The target is 8-oxo-dGTP diphosphatase from Pseudomonadota.

Target sequence: MSKSKQSPVHVAVGVILDLDRRVLVSKRHIDSHQGGYWEFPGGKVEVGETVERALSREIKEELGLEILTAFPLQKITHEYHDKSVLLDVYLVASFTGEAMGLEGQAIKWQPLDSLAKSDFPAANAEIIKTLQLPEELTIMSDVSTLDK

Starting minibinder: MEIRITFLELMEILMYAKDEEVRPLVEAIMEARLEMVQSGSKEAKFPFPIGDKEIEFFVELNPR

Co-folded model of the target and the binder:
């Protein structure tokens, strides 16, 4: 219980889209925690590391991609029995390289509309919910001030 | 002026927009959306500079 006062485990998570509205996901190794589930790539933010650096480091290690730009997308707190986790989710807006499962994991580019929450850990399912929301935003401004 | 746009379309603009003036506006819209979703609010507004003017933008979530 004394450890419950600690900050949440901070995890950087990347949403990587291609030109065809597919997202890059990887499969957890069958022998690991929650093995056999799919997940969005990323990893723990280390001591003294920014979340942006953690994301870049993990994405390069896991997939061989170099992130050029990323934008904050979502923060998700998920509670487990003995700890909480903060998923700090970024849209990887641009990158170079060709994705490969460099740690031996299966990877795929999966269409966004075919993602099934049951294939992912619960914390990752919140990300899927966000990506599949059908809502539209209505953006309004004073047209007379825009017509320069 | 009124524009209707989905969250996915906003993300795509961030991925492919090359205009430095457009990107900051799209980023501001995305931040407003995130705050609205987290707070449960259906609308937000924010000022944004365009040229030498400051334009007020209104953003609404379109419920269905």
């Amino acid at each position: 219980m004394s450890k419950s006062k600690q900050s949440p485990v901070h995890v950087a998570v990347g949403v990587i889209l291609d030109l065809d509205r597919r997202v890059l996901v990887s499969k957890r190794h069958i022998d690991s925690h929650q093995g056999g589930y799919w997940e969005f790539p990323g990893g723990k933010v280390e001591v003294g590391e920014t979340v942006e650096r953690a994301l870049s480091r993990e994405i390069k290690e896991e997939l061989g991609l170099e992130i050029l730009t990323a934008f904050p997308l979502q923060k998700i707190t998920h509670e487990y029995h003995d700890k909480s986790v903060l998923l700090d989710v970024y849209l990887v807006a641009s990158f170079t390289g060709e994705a490969m499962g460099l740690e031996g994991q299966a990877i795929k580019w999966q269409p966004l509309d075919s993602l099934a929450k049951s294939d992912f850990p619960a914390a990752n399912a919140e990300i899927i919910k966000t990506l599949q929301l059908p809502e539209e935003l209505t953006i309004m401004s004073d047209v007379s001030t825009l017509d320069k | 002026m009124e524009i209707r746009i989905t969250f996915l379309e906003l993300m795509e603009i961030l991925m492919y927009a090359k205009d430095e003036e457009v990107r900051p506006l799209v980023e501001a819209i995305m931040e407003a959306r995130l705050e609205m979703v987290q707070s449960g609010s259906k609308e937000a507004k924010f000022p944004f500079p365009i040229g030498d003017k400051e334009i007020e933008f209104f953003v609404e979530l379109n419920p269905r």

Every structure and binding verdict here is a computed prediction, not a measurement.

## I5V

We begin in the binder's first strand, where I5V shortens a residue whose backbone hydrogen-bonds to that of target L137. This mutant should bind about as well as the starting design, which remains the current lead. Valine keeps the backbone bond, and binder L34 picks up target Q74, so the missing methyl group seems dispensable.

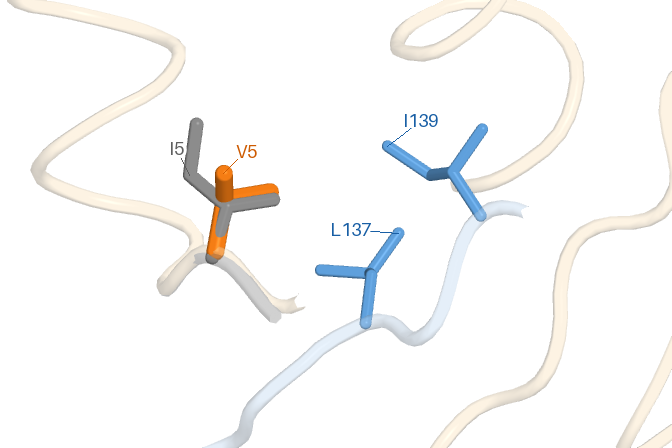
I5V beside target L137 and I139, with the old side chain gray, the new one orange and target residues blue. Here and below, any dashes link polar atoms that lie close in one sampled model; the text counts only contacts that most of the models share.

## R4D

Next door, R4D reverses the charge of an arginine that only grazes target E136, L137 and T138. From what the model says, it likely has no effect on binding, so we keep arginine. Aspartate hydrogen-bonds to T138 but sits near the similarly charged E136, and the two effects may cancel.

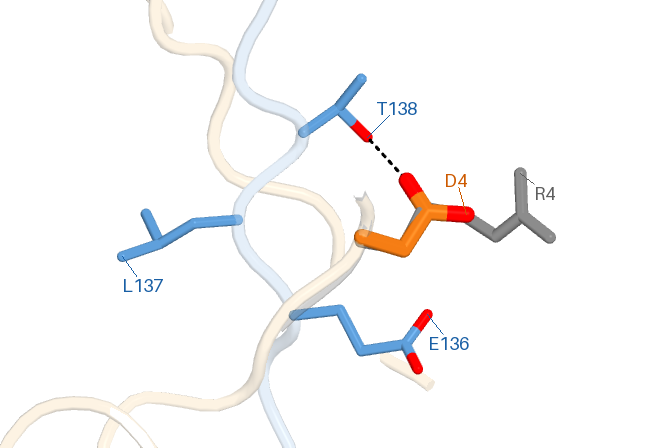
R4D beside target E136, L137 and T138.

## R4L

R4L swaps that same loosely engaged arginine for a hydrophobic side chain. The computed call is neutral, and the current lead stays. Leucine rests against target T138, a contact that apparently adds little.

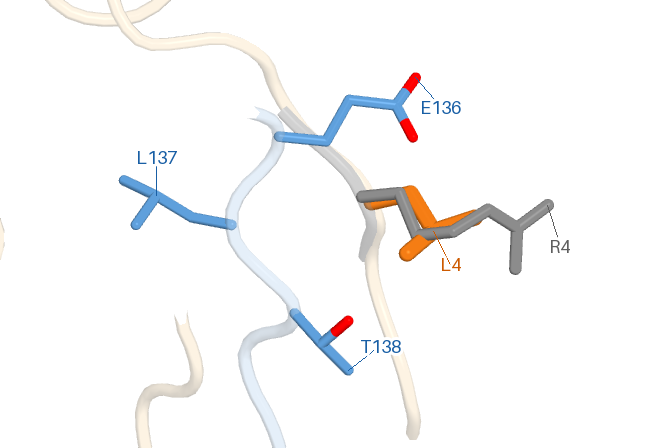
R4L with target E136, L137 and T138.

## R4K

R4K keeps the positive charge beside target E136, L137 and T138, on a slimmer side chain. So here's the deal: this mutant is predicted to bind far better, and it becomes the current lead.

Lysine lies against E136 and hydrogen-bonds to T138. Elsewhere, binder F7 gains a backbone bond with target E135, binder L8 reaches target P134, and binder R33 bonds to the backbone of target L73, while binder M11 leaves target L131. Charge alone cannot explain this, nor can the T138 bond, which aspartate also makes. Perhaps lysine lets the surrounding interface settle differently.

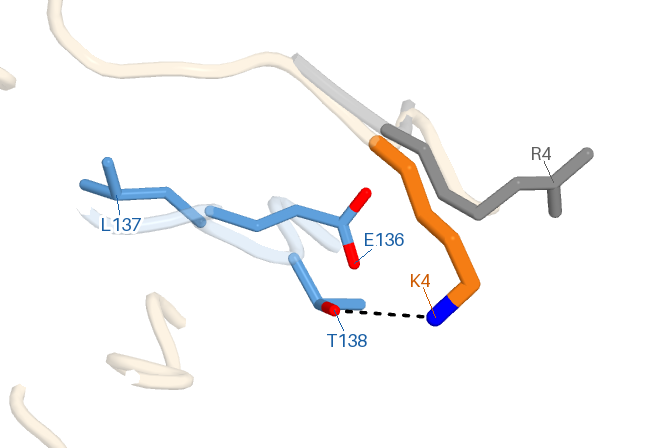
R4K near target E136, L137 and T138.

## L8V

In the binder's first helix, L8V trims a leucine touching target R21, L112 and P134. Per the model, binding moves sharply downward, so leucine stays. Valine keeps R21 and L112 but misses P134, and the new hydrogen bonds from binder F7 and R33 disappear. Although binder M11 gains contacts, leucine's reach seems important for seating this helix.

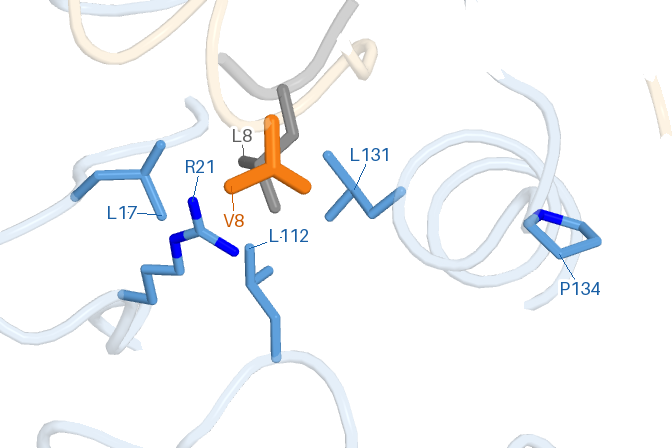
L8V among target L17, R21, L112, L131 and P134.

## V59L

Over in the binder's third strand, V59L enlarges a valine resting on target L137. Compared with the current lead, this mutant shows a large loss of predicted affinity, and we set it aside. Leucine meets target I139 instead, and the contacts that binder F7, L8 and R33 gained with R4K vanish. The extra bulk probably shifts the fit.

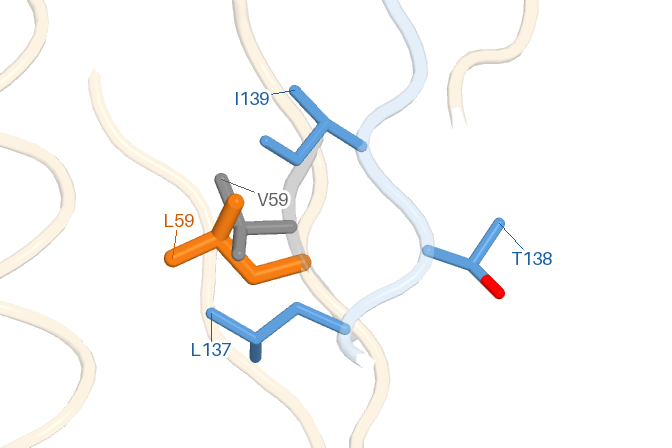
V59L beside target L137, T138 and I139.

## E60I

E60I changes the next residue, which pairs with the backbone of target T138 and leans on target M140. This mutant should bind more tightly, and we carry it forward. Isoleucine keeps both contacts, while binder N62 gains a hydrogen bond to target E136 and binder L10 loses target L137. A nonpolar, strand-favoring side chain plausibly suits the neighboring methionine better than glutamate does.

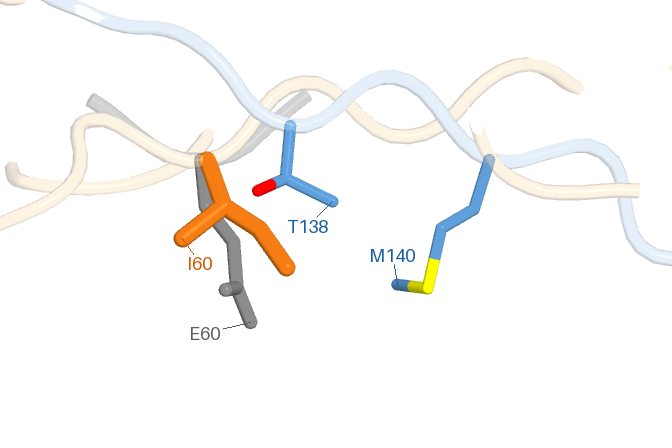
E60I with target T138 and M140.

## F58K

On the same strand, F58K replaces a phenylalanine that meets target M140 through both packing and a backbone bond. The model suggests binding is likely unchanged, so phenylalanine stays. Lysine preserves both interactions, its long hydrocarbon stem presumably standing in for the ring.

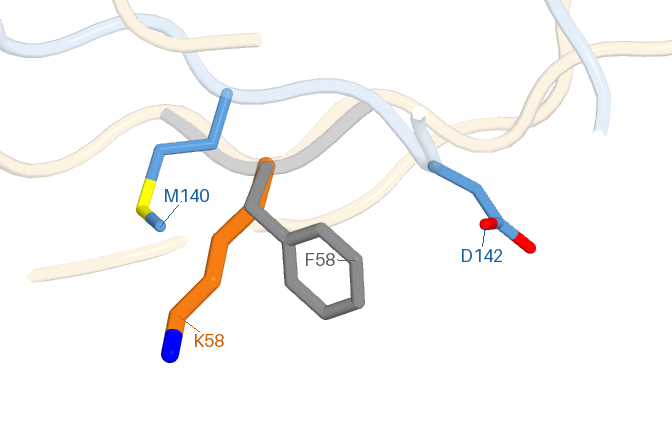
F58K near target M140 and D142.

## F57N

One step back, F57N puts a small amide in place of a ring lying against target S141. The predicted verdict is strongly unfavorable, and we keep the ring. Asparagine hydrogen-bonds to S141, but binder L8, E12 and N62 lose contacts with target P134, R21 and E136, respectively. The ring's bulk may help position the whole binder.

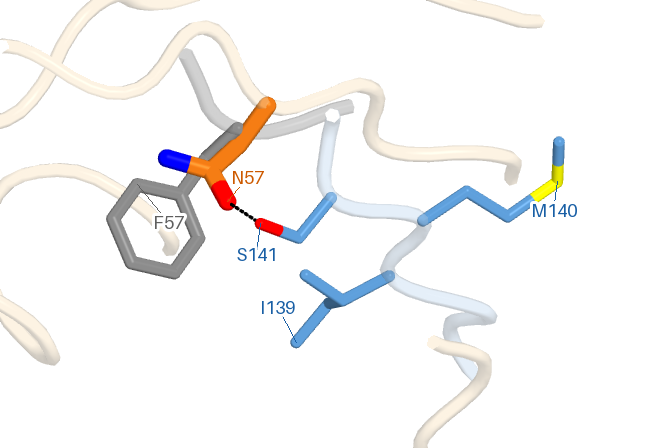
F57N beside target I139, M140 and S141.

## N62H

Further along the third strand comes N62H. The asparagine pairs backbones with target E136, touches that residue, and hydrogen-bonds to both it and target T138. Here's the story: the mutant is expected to bind better, and it becomes the current lead.

Histidine gives up the side-chain bond to E136 but keeps the rest and adds packing against target L137, which binder L10 also regains. The ring likely covers more of the target's strand while still offering a polar partner.

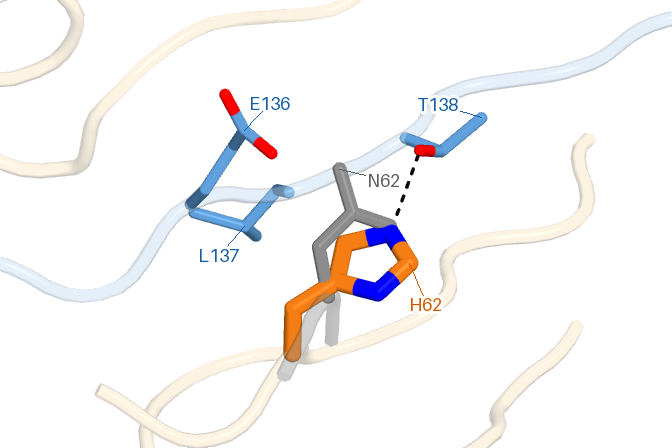
N62H with target E136, L137 and T138.

## K4R

K4R restores the original arginine where, in the current lead, lysine now only brushes target L137 and T138. Modeled binding moves neither up nor down, so lysine stays. Arginine forms a salt bridge with target E136, and both touches and hydrogen-bonds to T138. These contacts don't explain why lysine's earlier advantage is gone, but it may depend on the binder's residues at 60 and 62.

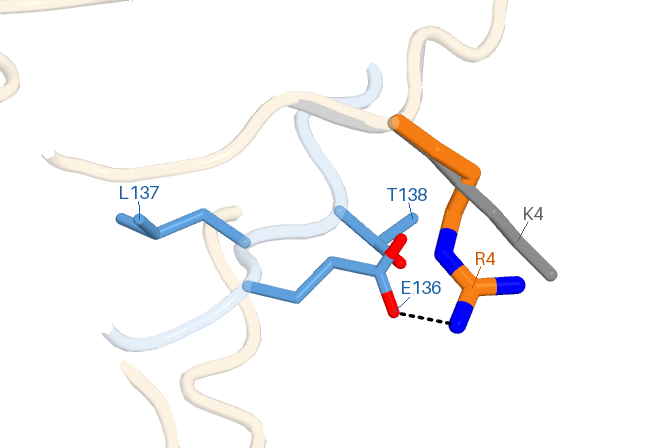
K4R beside target E136, L137 and T138.

## L61F

L61F introduces a ring where a third-strand leucine nestles against target E135 and L137. Against the current lead, predicted affinity falls steeply, and we retain leucine. Phenylalanine holds E135 but loses L137, suggesting that shape matters here beyond hydrophobicity.

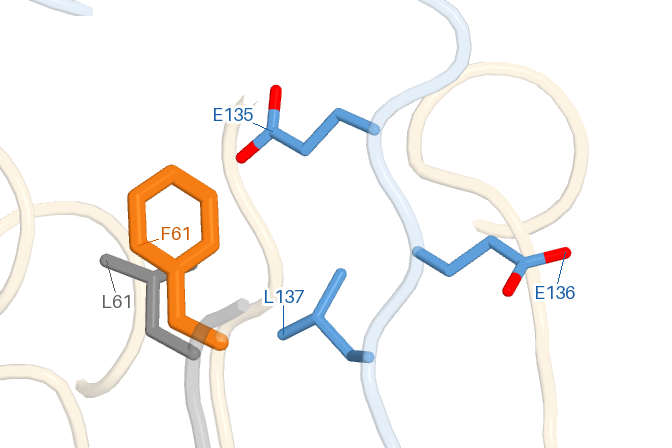
L61F near target E135, E136 and L137.

## E56Q

E56Q removes the charge from a third-strand residue whose backbone hydrogen-bonds to target D142. The mutant should bind as well as the current lead, which we keep. Glutamine also bonds to D142, backbone to backbone, so any repulsion between the two acids seems unimportant.

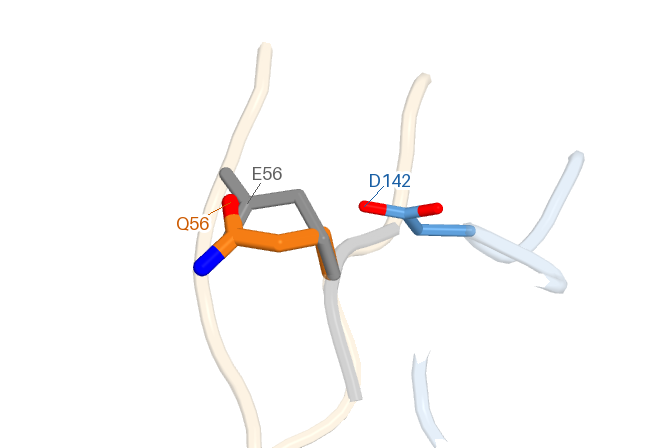
E56Q beside target D142.

## E56N

E56N both neutralizes and shortens that same partner of target D142. Going by the model, this likely leaves binding alone, and glutamate stays. Asparagine merely skims target M140, S141 and D142, so even the backbone bond here appears expendable.

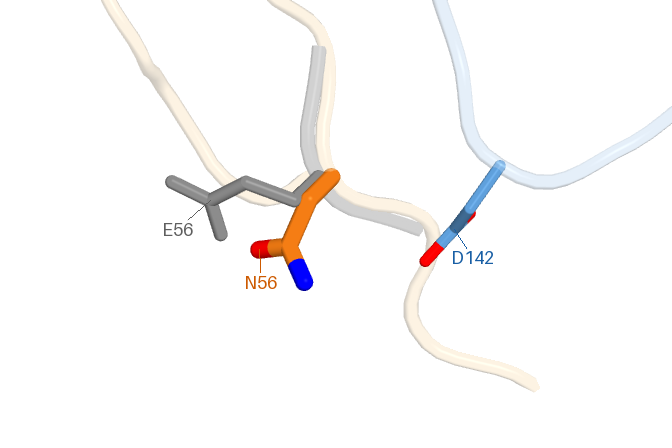
E56N with target D142.

## Q38Y

Now to the binder's second helix, where Q38Y replaces a glutamine that scarcely reaches target K75. The computed call is unfavorable, so the current lead stands. Tyrosine lies along K75 and bonds to its backbone, but binder M15 loses target L91, and binder Y16 loses its bond to the backbone of target D18. The local gain may come at the first helix's expense.

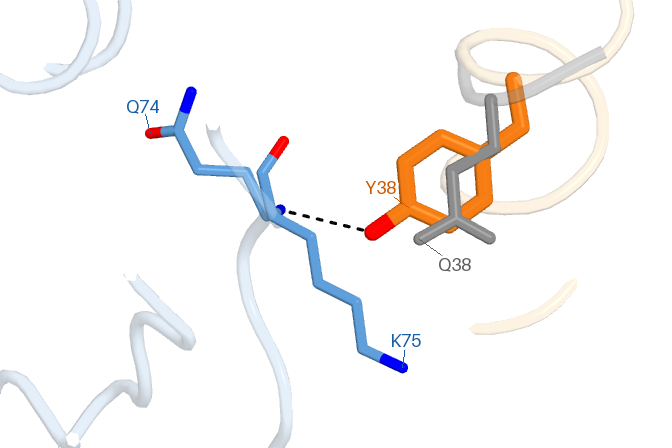
Q38Y near target Q74 and K75.

## M30A

In the same helix, M30A cuts back a methionine that sits against target F71. The upshot is weaker predicted binding, so we keep methionine. Alanine finds no lasting target contact, and binder L10, M11 and M15 lose target L137, L73 and L91, respectively. Methionine probably supports a hydrophobic patch shared by both helices.

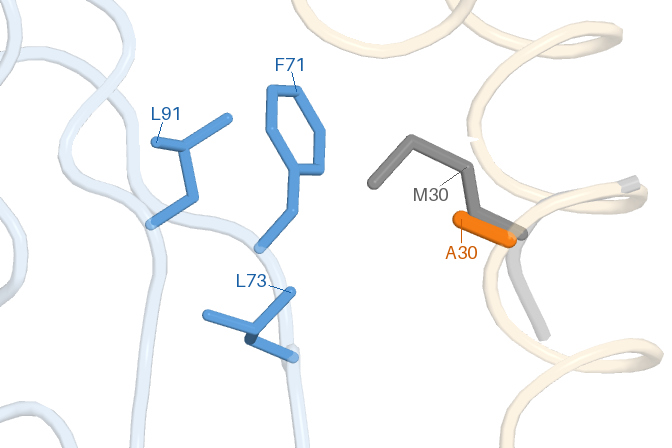
M30A among target F71, L73 and L91.

## V37N

V37N puts a polar group on the second helix, where valine makes only glancing contact with target E135. Per the model, binding goes down, and valine stays. Asparagine hydrogen-bonds to E135, but binder L10, M15 and Y16 lose contacts with target L137, L91 and D18, respectively. The added bond apparently cannot repay those losses.

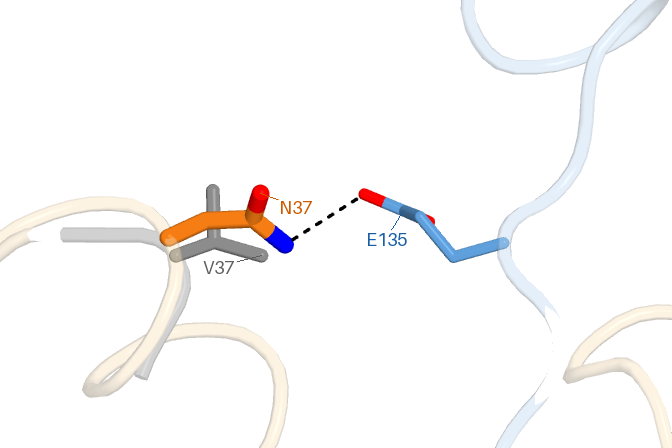
V37N beside target E135.

## I29K

I29K places a charge where a second-helix isoleucine presses against target I139. Compared with the current lead, the mutant shows a large loss of predicted affinity, and we drop it. The model finds no reliable bound arrangement, so we have no new contacts to read. Burying a charge against a hydrophobic partner is a plausible cause.

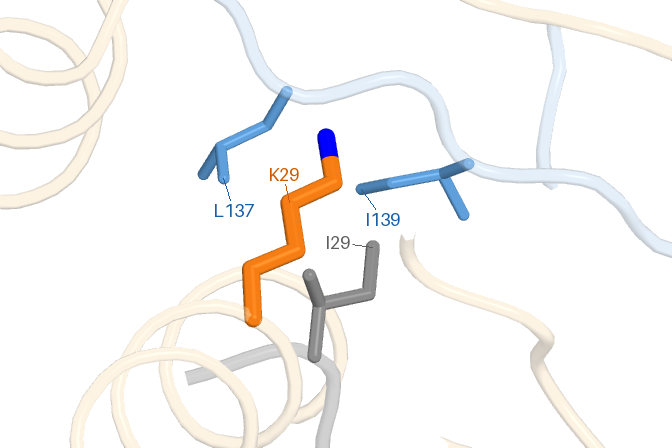
I29K with target L137 and I139.

## What this target wants

The best design overall carries R4K+E60I+N62H and is predicted to bind far better than the start.

Final sequence: MEIKITFLELMEILMYAKDEEVRPLVEAIMEARLEMVQSGSKEAKFPFPIGDKEIEFFVILHPR

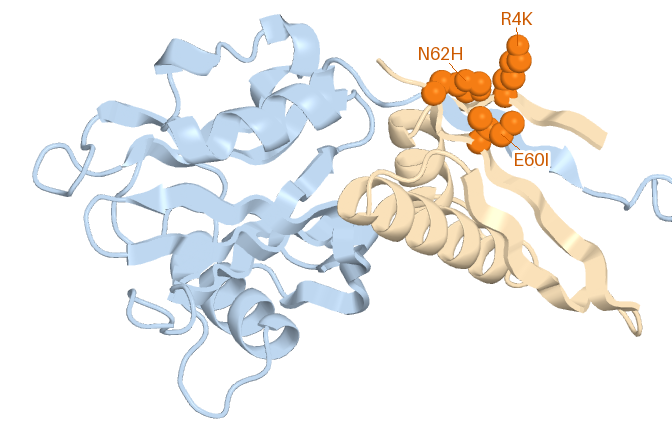
The whole final complex, with the target pale blue, the binder pale orange and the side chains changed by R4K+E60I+N62H as orange spheres.

So what do we take home? The predictions favor a binder whose strands pair with the target's backbone from E136 to S141, through binder positions 1, 3, 5, 58, 60 and 62. Alongside, binder F7, M11, L14, M15 and M30 cover a hydrophobic surface that includes target F71, L73 and L91, while binder E12 and R33 form salt bridges with target R21 and E135.

On the binder, they favor closely fitted nonpolar side chains: leucine at 8 and 61, isoleucine at 29 and 60, methionine at 30, phenylalanine at 57 and valine at 59. Histidine suits 62. Lysine at 4 helps in the starting design, though arginine matches it later, and positions 5, 56 and 58 tolerate the mutations tried.

They argue against shrinking 8 or 30, enlarging 59 or 61, and putting lysine at 29. They also discourage chasing a local hydrogen bond at 37, 38 or 57 at the cost of contacts across the wider interface.